The target is a ubiquinone biosynthesis protein from Hyalangium, or possibly one domain of it.

Target sequence: MFALPLIVRGGHAFLRLVQDLNRLDEVFRLIESLHDNPRISEQLVEGHRQTPHGARALQEKPRLGKIDLEALGRLPEGTFGHEYARFMRRHGLDPASLPVKPVEDDASFIEAHLRETHDLWHVVTGFEPDVAGELGLQAFYLAQFPNRVALAILSAGMMNTLIYGFEDSAARMTQIARGWTLGRRARPLFGTDWKQLWATPMTEVRAKLGLELKAVDVVTPEMIPQDVAREPVARA

The site takes in a loop from Phe2 to Pro5, a helical stretch from Ile7 to Gln19, and further helical residues including Met159, Leu162, Ile163 and Tyr164. The binder is a 77-residue minibinder that meets it with two helices.

Starting sequence: SEDDEEAEEIREYIEYLEDHVEEFLDDAGDVVDDIRNNDDLSEEEKLALILIVAQLVRIVLRAAQEAYEKLMEELAQ

Here is the predicted structure of the unmutated complex.
């Protein structure tokens, strides 16, 4: 009957994520605590509705349905579907293990569709599912649409880095910068009809989505040459 | 009666809230211990990070206290 207050649920989930960014159950709890706030949920829906692509996706509500990794793995090497199946196998991930979220309105559609497509976003953007890569993908999400969930996860990531992972700070910040830059340059990914792209070469999928991974790597290097000396300009 | 059933539901929710807060405080204590035991942090850095955790705890406890007070008002009626 009674639910815990949203701040109590969200604050606890946030603390657990500060402690361990790999806790998918706490990611889902944080998402729920934020999206159960109608103000935040309405802002998310409006952020997608403002674009013709997002409005069309909200109208049509495309879903992935059941994903057959064995069938995708039989597609030619280099196709999106083959690369997705390879990614899932390499990381021990199973799309069937994700709960199917019922869709009742625009807000629940957005959450269900982002949940079911999250690993596809990893594949097309090239962000690995480790801590640094996940933070990079969250920065990508935030660059693509107003996303309080992504910002909350990034915030937990910063605190985790301060307390537990400072030796990884440069790598994590590099992936965040890559994710933000790539997401600002790319076309909107939300609502892409991914099922129509399974047999498409990955290079063509990335070109269609404006995902120029190499160009972004050149402008966001892992090392900034800050130690190159420059002669001070002499003053009169 | 219906009033007794409502009161019992409120008491069950109070217990649920209290159990959740206890678990939250245990988890917060674990984070503080991790900070204290991190040999790569100076004592000043440890104190600063613990203060940040304490502010999160204060925010969560305030929300929990407000929920508790509302539930106690319901029981008093």
């Amino acid at each position: 009957m009674f639910a815990l207050p949203l701040i109590v649920r969200g604050g606890h989930a946030f603390l657990r994520l500060v402690q361990d960014l790999n806790r998918l159950d706490e990611v889902f709890r944080l998402i729920e605590s934020l999206h159960d706030n109608p103000r935040i949920s309405e802002q998310l829906v409006e952020g997608h509705r403002q674009t013709p692509h997002g409005a069309r996706a909200l109208q049509e509500k495309p879903r992935l349905g059941k994903i057959d990794l064995e069938a995708l793995g039989r597609l030619p090497e280099g196709t999106f579907g083959h690369e997705y199946a390879r990614f899932m196998r390499r990381h021990g991930l199973d799309p069937a293990s994700l709960p199917v979220k019922p869709v009742e309105d625009d807000a629940s559609f957005i959450e269900a569709h982002l949940r079911e497509t999250h690993d596809l976003w990893h594949v097309v953007t090239g962000f690995e599912p480790d801590v640094a890569g996940e933070l990079g993908l969250q920065a990508f999400y935030l660059a693509q649409f107003p996303n309080r969930v992504a910002l909350a996860i990034l915030s937990a990531g910063m605190m985790n880095t301060l307390i537990y992972g400072f030796e990884d700070s440069a790598a994590r910040m590099t992936q965040i910068a890559r994710g933000w830059t790539l997401g600002r340059r790319a076309r909107p990914l939300f609502g892409t009809d991914w099922k129509q792209l399974w047999a498409t070469p990955m290079t063509e999928v990335r070109a269609k989505l404006g995902l120029e991974l190499k160009a972004v790597d050149v402008v966001t290097p892992e090392m900034i040459p800050q130690d190159v000396a420059r002669e001070p300009v002499a003053r009169a | 009666s219906e009033d007794d059933e409502e009161a019992e539901e409120i008491r069950e929710y109070i217990e649920y809230l209290e159990d959740h807060v206890e678990e939250f405080l245990d988890d917060a204590g674990d984070v503080v211990d991790d900070i204290r035991n991190n040999d790569d942090l100076s004592e000043e850095e440890k104190l600063a990070l613990i203060l940040i955790v304490a502010q999160l705890v204060r925010i969560v406890l305030r929300a929990a206290q407000e929920a508790y007070e509302k539930l106690m008002e319901e029981l008093a009626q």

All structures and binding changes here come from computer prediction, and none is measured.

## Trial 1

Q: What happens on changing the binder's aspartate 27 to leucine, isoleucine 35 to arginine and leucine 49 to valine?

A: The combination is predicted to be very damaging, and no reliable complex emerges. Originally, Asp27 hydrogen-bonds to target His12 and forms a salt bridge with Arg16, while Ile35 and Leu49 lie against target Ile163. Leucine cannot make those polar bonds, and arginine brings charge to a greasy patch, so either could contribute.

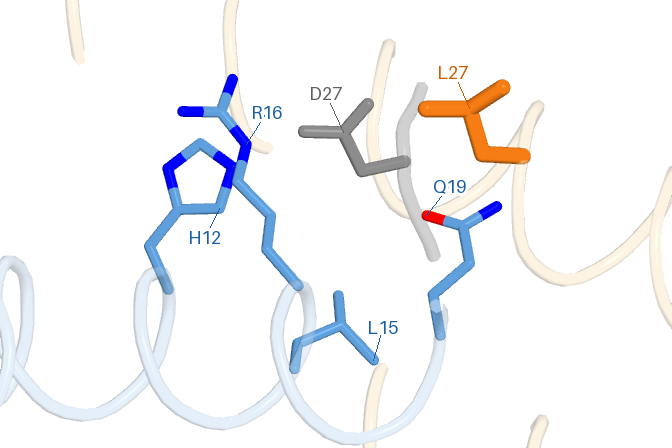
Aspartate 27 to leucine, overlaid on the starting pose, with the old side chain gray, the new one orange, and target His12, Leu15, Arg16 and Gln19 blue. In every panel, a dashed line is a polar contact in that particular model; the text follows the consensus of the predictions, so the two can differ.

## Trial 2

Q: How does the binder fare with glutamate 9 to aspartate and valine 31 to phenylalanine?

A: It ranks lower. Position 9 has little contact to lose. Phe31 keeps valine's contacts with target Leu15 and Gln19 and adds Val18, Met159, Ile163 and Tyr164, but binder Ile52 leaves target Met159 and Val60 leaves Gly11. The ring may displace packing elsewhere.

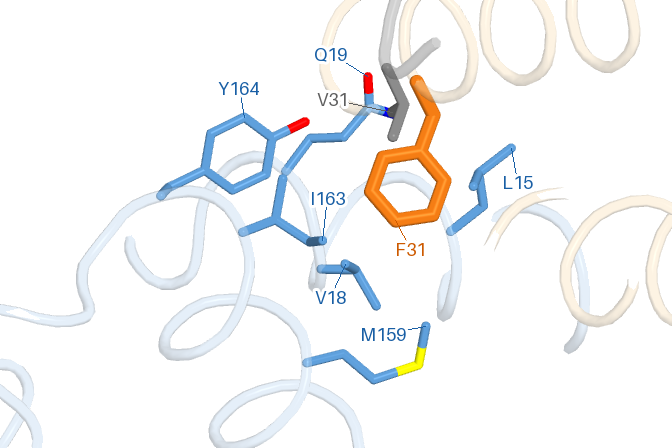
Valine 31 to phenylalanine, with target Leu15, Val18, Gln19, Met159, Ile163 and Tyr164.

## Trial 3

Q: What about aspartate 27 to glutamate together with aspartate 30 to tyrosine?

A: Predicted affinity falls. Glu27 keeps the salt bridge to target Arg16, but its hydrogen bond goes to Gln19 in place of His12. Tyr30, like the aspartate, only grazes Gln19. The shorter acid may fit position 27 better, though the tyrosine could also be responsible.

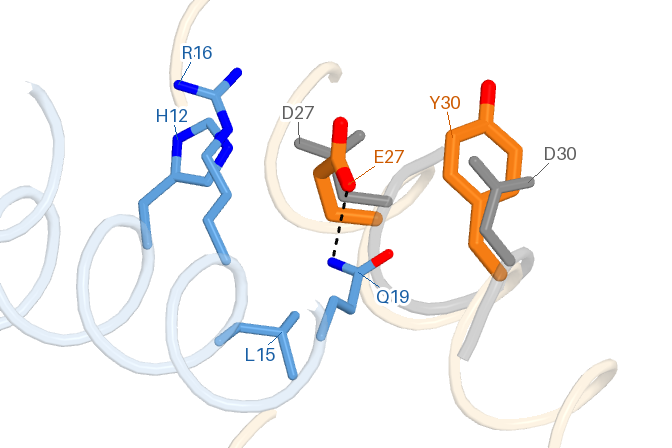
Aspartate 27 to glutamate and aspartate 30 to tyrosine, with target His12, Leu15, Arg16 and Gln19.

## Trial 4

Q: What does changing tyrosine 13 to histidine do?

A: It is predicted to boost binding, and the variant becomes the running best. Both rings rest against target Phe2, and binder Tyr16 now reaches Phe2 as well. The smaller ring may leave room for the target's loop to settle against the first helix.

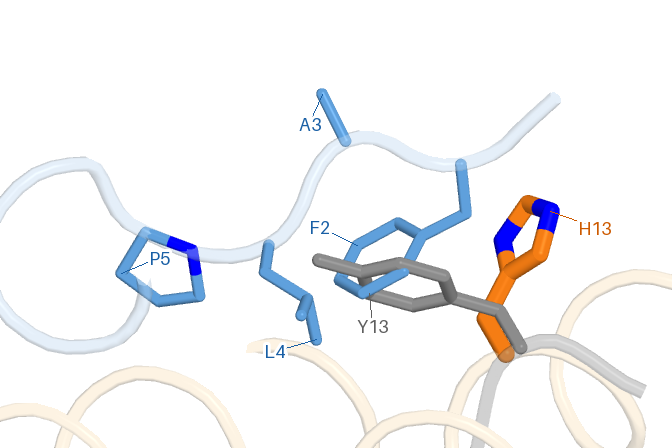
Tyrosine 13 to histidine, with target Phe2, Ala3, Leu4 and Pro5.

## Trial 5

Q: How is alanine 28 to glutamine received?

A: The calculation strongly disfavors it and gives no dependable binding pose. Ala28 only brushes target Leu15, yet this lone edit is enough. There is probably too little room here for a longer, polar side chain.

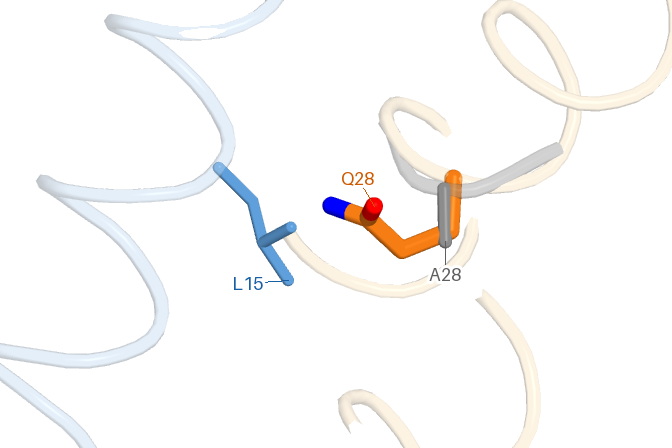
Alanine 28 to glutamine, with target Leu15.

## Trial 6

Q: What follows from glutamate 9 to tyrosine and alanine 67 to glutamate?

A: The pair is predicted to be advantageous, and both edits are carried forward. Tyr9 packs against target Phe2, where the glutamate had no steady contact, and Glu67 keeps alanine's contact with Pro5. Binder Glu12 also meets Phe2 as Leu71 leaves it, and His13 gains a hydrogen bond to the backbone of target Ala3. A better grip on the loop is plausible, though neither edit can be credited alone.

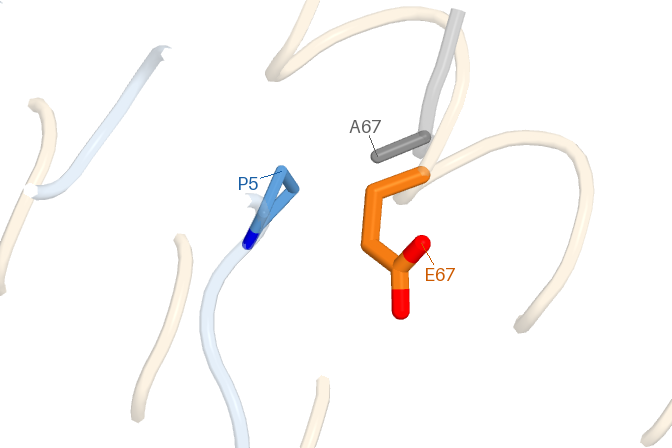
Alanine 67 to glutamate, with target Pro5.

## Trial 7

Q: Where do glutamate 12 to proline and phenylalanine 24 to leucine leave the design?

A: It ranks far lower. Phe24 spans target His12 and Leu15, whereas leucine reaches only His12. Pro12 still touches target Phe2, but binder Tyr9 no longer does. Proline lacks the backbone hydrogen a helix needs, so distortion and lost packing may both matter.

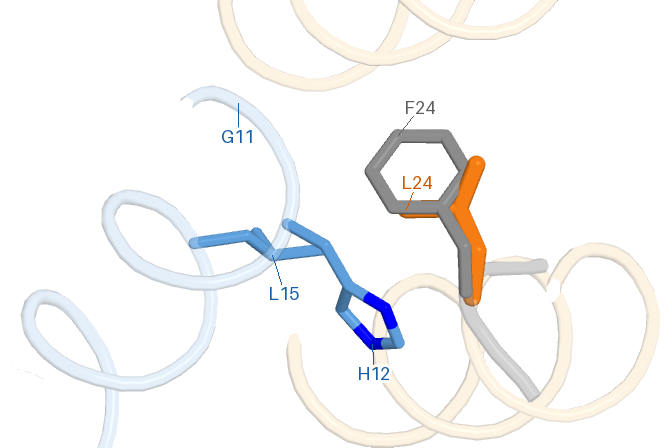
Phenylalanine 24 to leucine, with target Gly11, His12 and Leu15.

## Trial 8

Q: What comes of histidine 20 to glutamine, leucine 51 to glutamine and isoleucine 59 to arginine?

A: Predicted affinity rises, and all three join the running best. Gln20 lies against target Leu4 as histidine did, position 51 stays clear of the target, and position 59 still only skims Ile7. Binder Leu49 even loses target Ile163, and Val60 loses Gly11. The contacts do not explain the gain.

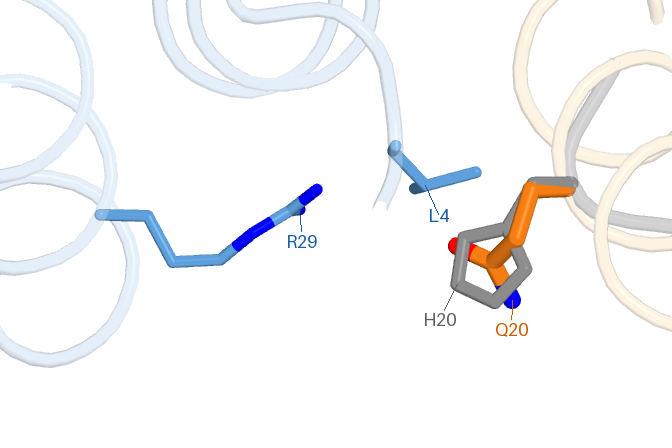
Histidine 20 to glutamine, with target Leu4 and Arg29.

## Trial 9

Q: What is the effect of tyrosine 16 to aspartate?

A: The edit is predicted to diminish binding. Tyr16 covers target Phe2 and Leu4, while aspartate scarcely reaches Leu4, and binder His13 loses its bond to target Ala3. A new hydrogen bond from binder Gln20 to target His12 does not compensate. A short, charged group seems a poor partner for this hydrophobic loop.

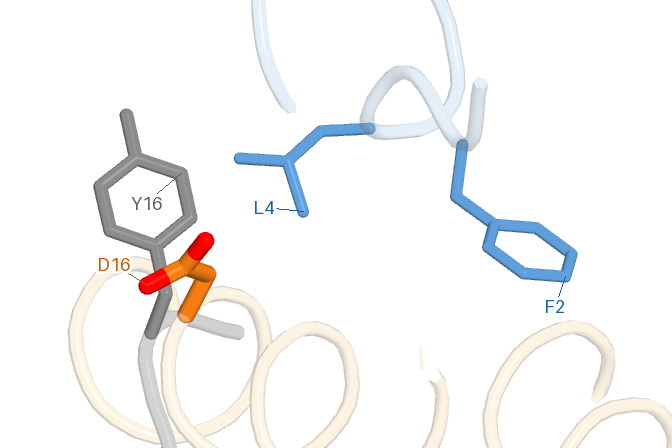
Tyrosine 16 to aspartate, with target Phe2 and Leu4.

## Trial 10

Q: How does leucine 56 to threonine compare with the running best?

A: It ranks lower. From the second helix, Leu56 reaches across to target Leu15. Threonine, shorter and more polar, loses that contact and only grazes Gly11, suggesting that this position needs hydrophobic reach.

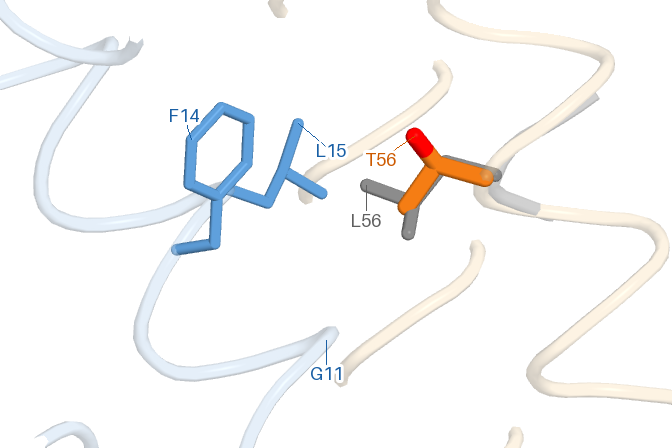
Leucine 56 to threonine, with target Gly11, Phe14 and Leu15.

## Trial 11

Q: And leucine 49 to methionine with leucine 56 to arginine?

A: The calculation disfavors the pair. Met49 preserves the contact with target Leu162, but Arg56 gives up Leu15 and just brushes Phe14. That loss echoes the threonine result and is the likelier cause, since length alone does not replace leucine's nonpolar tip.

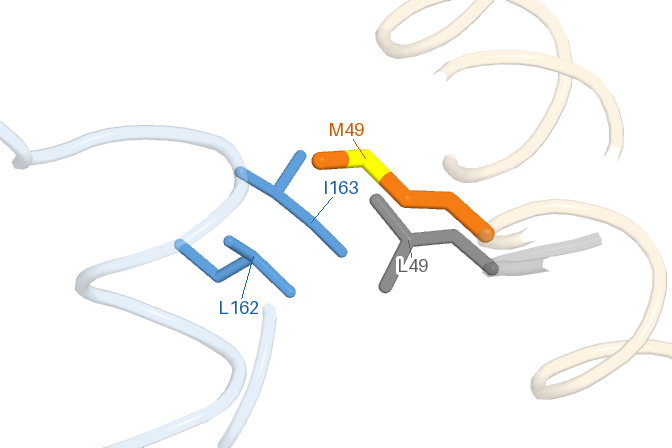
Leucine 49 to methionine, with target Leu162 and Ile163.

## Trial 12

Q: What results from aspartate 27 to glycine, aspartate 30 to alanine and alanine 64 to isoleucine?

A: Predicted affinity falls sharply. Gly27 forfeits the bonds to target His12 and Arg16 and may loosen the helix, while position 30 stays marginal. Ile64 sits more firmly on target Val8 than alanine did, but binder Val31 loses target Leu15 and Ala63 loses Ile7. Both the missing acid and crowding at position 64 are suspects.

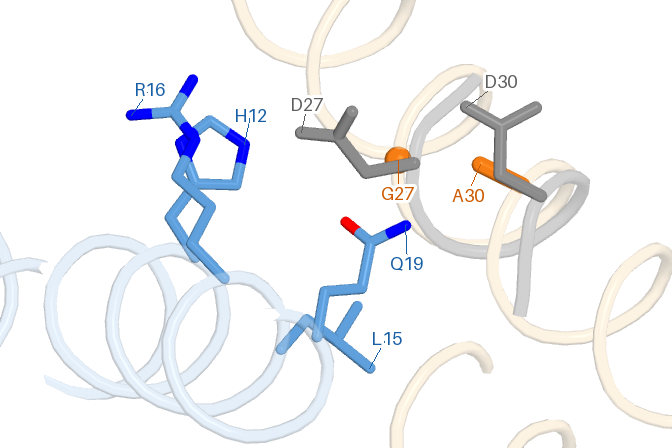
Aspartate 27 to glycine and aspartate 30 to alanine, with target His12, Leu15, Arg16 and Gln19.

## Trial 13

Q: What if valine 31 goes to threonine?

A: The edit is predicted to be tolerated, ranking about level, and the running best keeps valine. Threonine has nearly the same shape and holds the contact with target Leu15, while a hydrogen bond to Gln19 replaces the packing there. This spot appears to accept a small side chain that is partly polar.

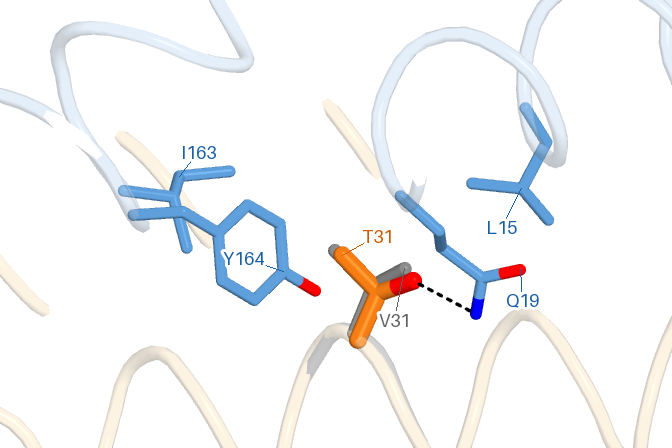
Valine 31 to threonine, with target Leu15, Gln19, Ile163 and Tyr164.

## Trial 14

Q: How do histidine 13 to threonine and valine 31 to isoleucine fare together?

A: They are predicted to diminish binding greatly. Thr13 still touches target Phe2 but lacks histidine's hydrogen bond to the Ala3 backbone. Ile31 meets target Leu15 and Gln19 just as valine does. The lost bond is the visible change, although extra bulk at position 31 may also count.

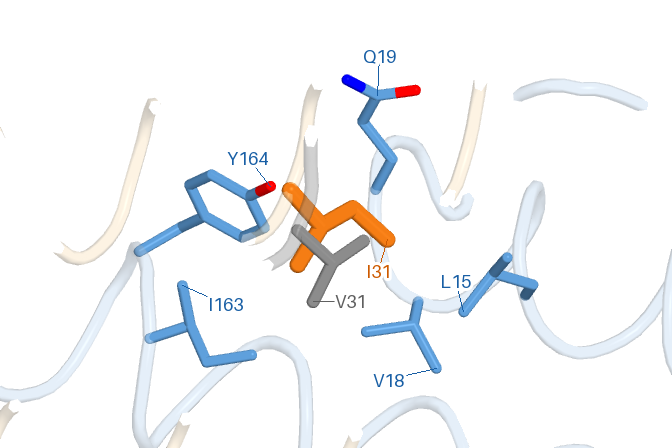
Valine 31 to isoleucine, with target Leu15, Val18, Gln19, Ile163 and Tyr164.

## Trial 15

Q: What happens with phenylalanine 24 to aspartate, leucine 49 to isoleucine and alanine 63 to proline?

A: The set is predicted to be severely damaging, leaving no trustworthy pose. In the running best, these positions meet target His12 and Leu15, Leu162, and Ile7, respectively. Aspartate swaps a large hydrophobic ring for a charge, and proline may kink the second helix. Their effects cannot be separated.

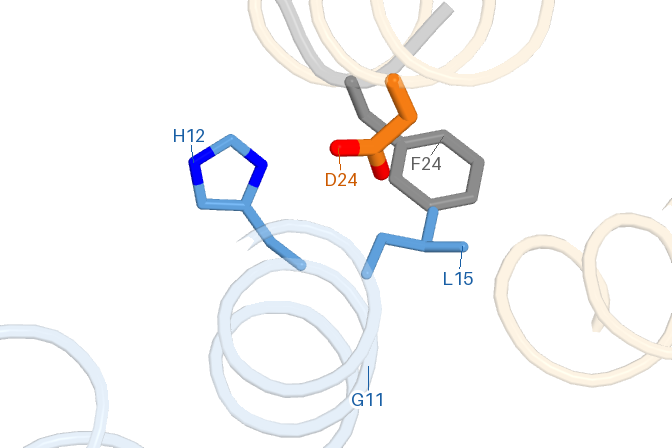
Phenylalanine 24 to aspartate, with target Gly11, His12 and Leu15.

## Trial 16

Q: What about valine 31 to phenylalanine, isoleucine 35 to threonine and glutamate 67 to glutamine?

A: This variant ranks much lower. Phe31 again spreads onto target Val18, Met159 and Ile163, and binder Ile52 again loses Met159. Binder Leu56 also slips off target Leu15, and Thr35 retains little of isoleucine's hold on Ile163. Gln67 keeps target Pro5 and adds a hydrogen bond to the Ala3 backbone. Disturbed hydrophobic packing probably outweighs that addition.

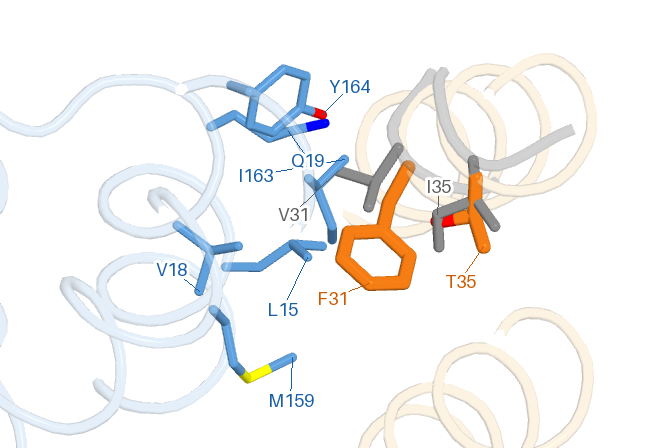
Valine 31 to phenylalanine and isoleucine 35 to threonine, with target Leu15, Val18, Gln19, Met159, Ile163 and Tyr164.

## The overall best design

The design from trial 8 is the overall best. It ranks far higher than the start and has a confidently predicted interface. Its new residues are Tyr9, His13, Gln20, Gln51, Arg59 and Glu67.

Final sequence: SEDDEEAEYIREHIEYLEDQVEEFLDDAGDVVDDIRNNDDLSEEEKLALIQIVAQLVRRVLRAAQEEYEKLMEELAQ

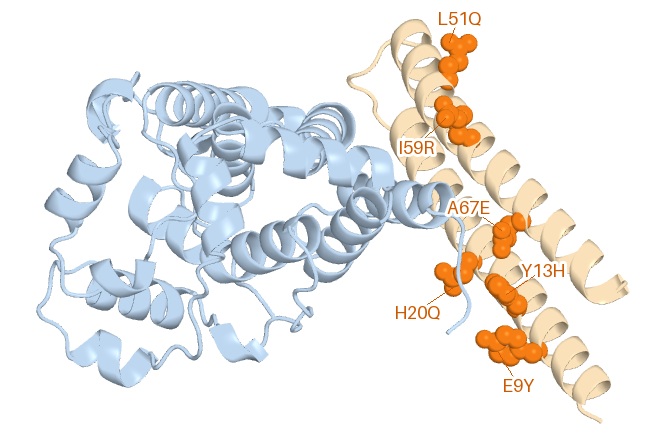
The final complex, with the target pale blue, the binder pale orange and the side chains that differ from the start as orange spheres.

## What this target wants

At the target's Phe2 to Pro5 loop, the predictions favor rings on the binder's first helix. His13 and Tyr16 have the support of single edits, while Tyr9 arrives with a partner. Histidine also offers a hydrogen bond to the loop's backbone.

Around target Leu15, they favor close hydrophobic packing from binder Phe24 and Leu56, with alanine at position 28 and a small residue, valine or threonine, at 31. Beside these, binder Asp27 pairs with target His12 and Arg16. Every variant replacing it ranks lower, though each carries other edits. Binder Ile35, Leu49 and Ile52 supply nonpolar cover for target Ile163, Leu162 and Met159.

The predictions argue against polar replacements for binder Leu56, aspartate at 16 and glutamine at 28. With less certainty, they also disfavor added bulk at 31 and proline within either helix.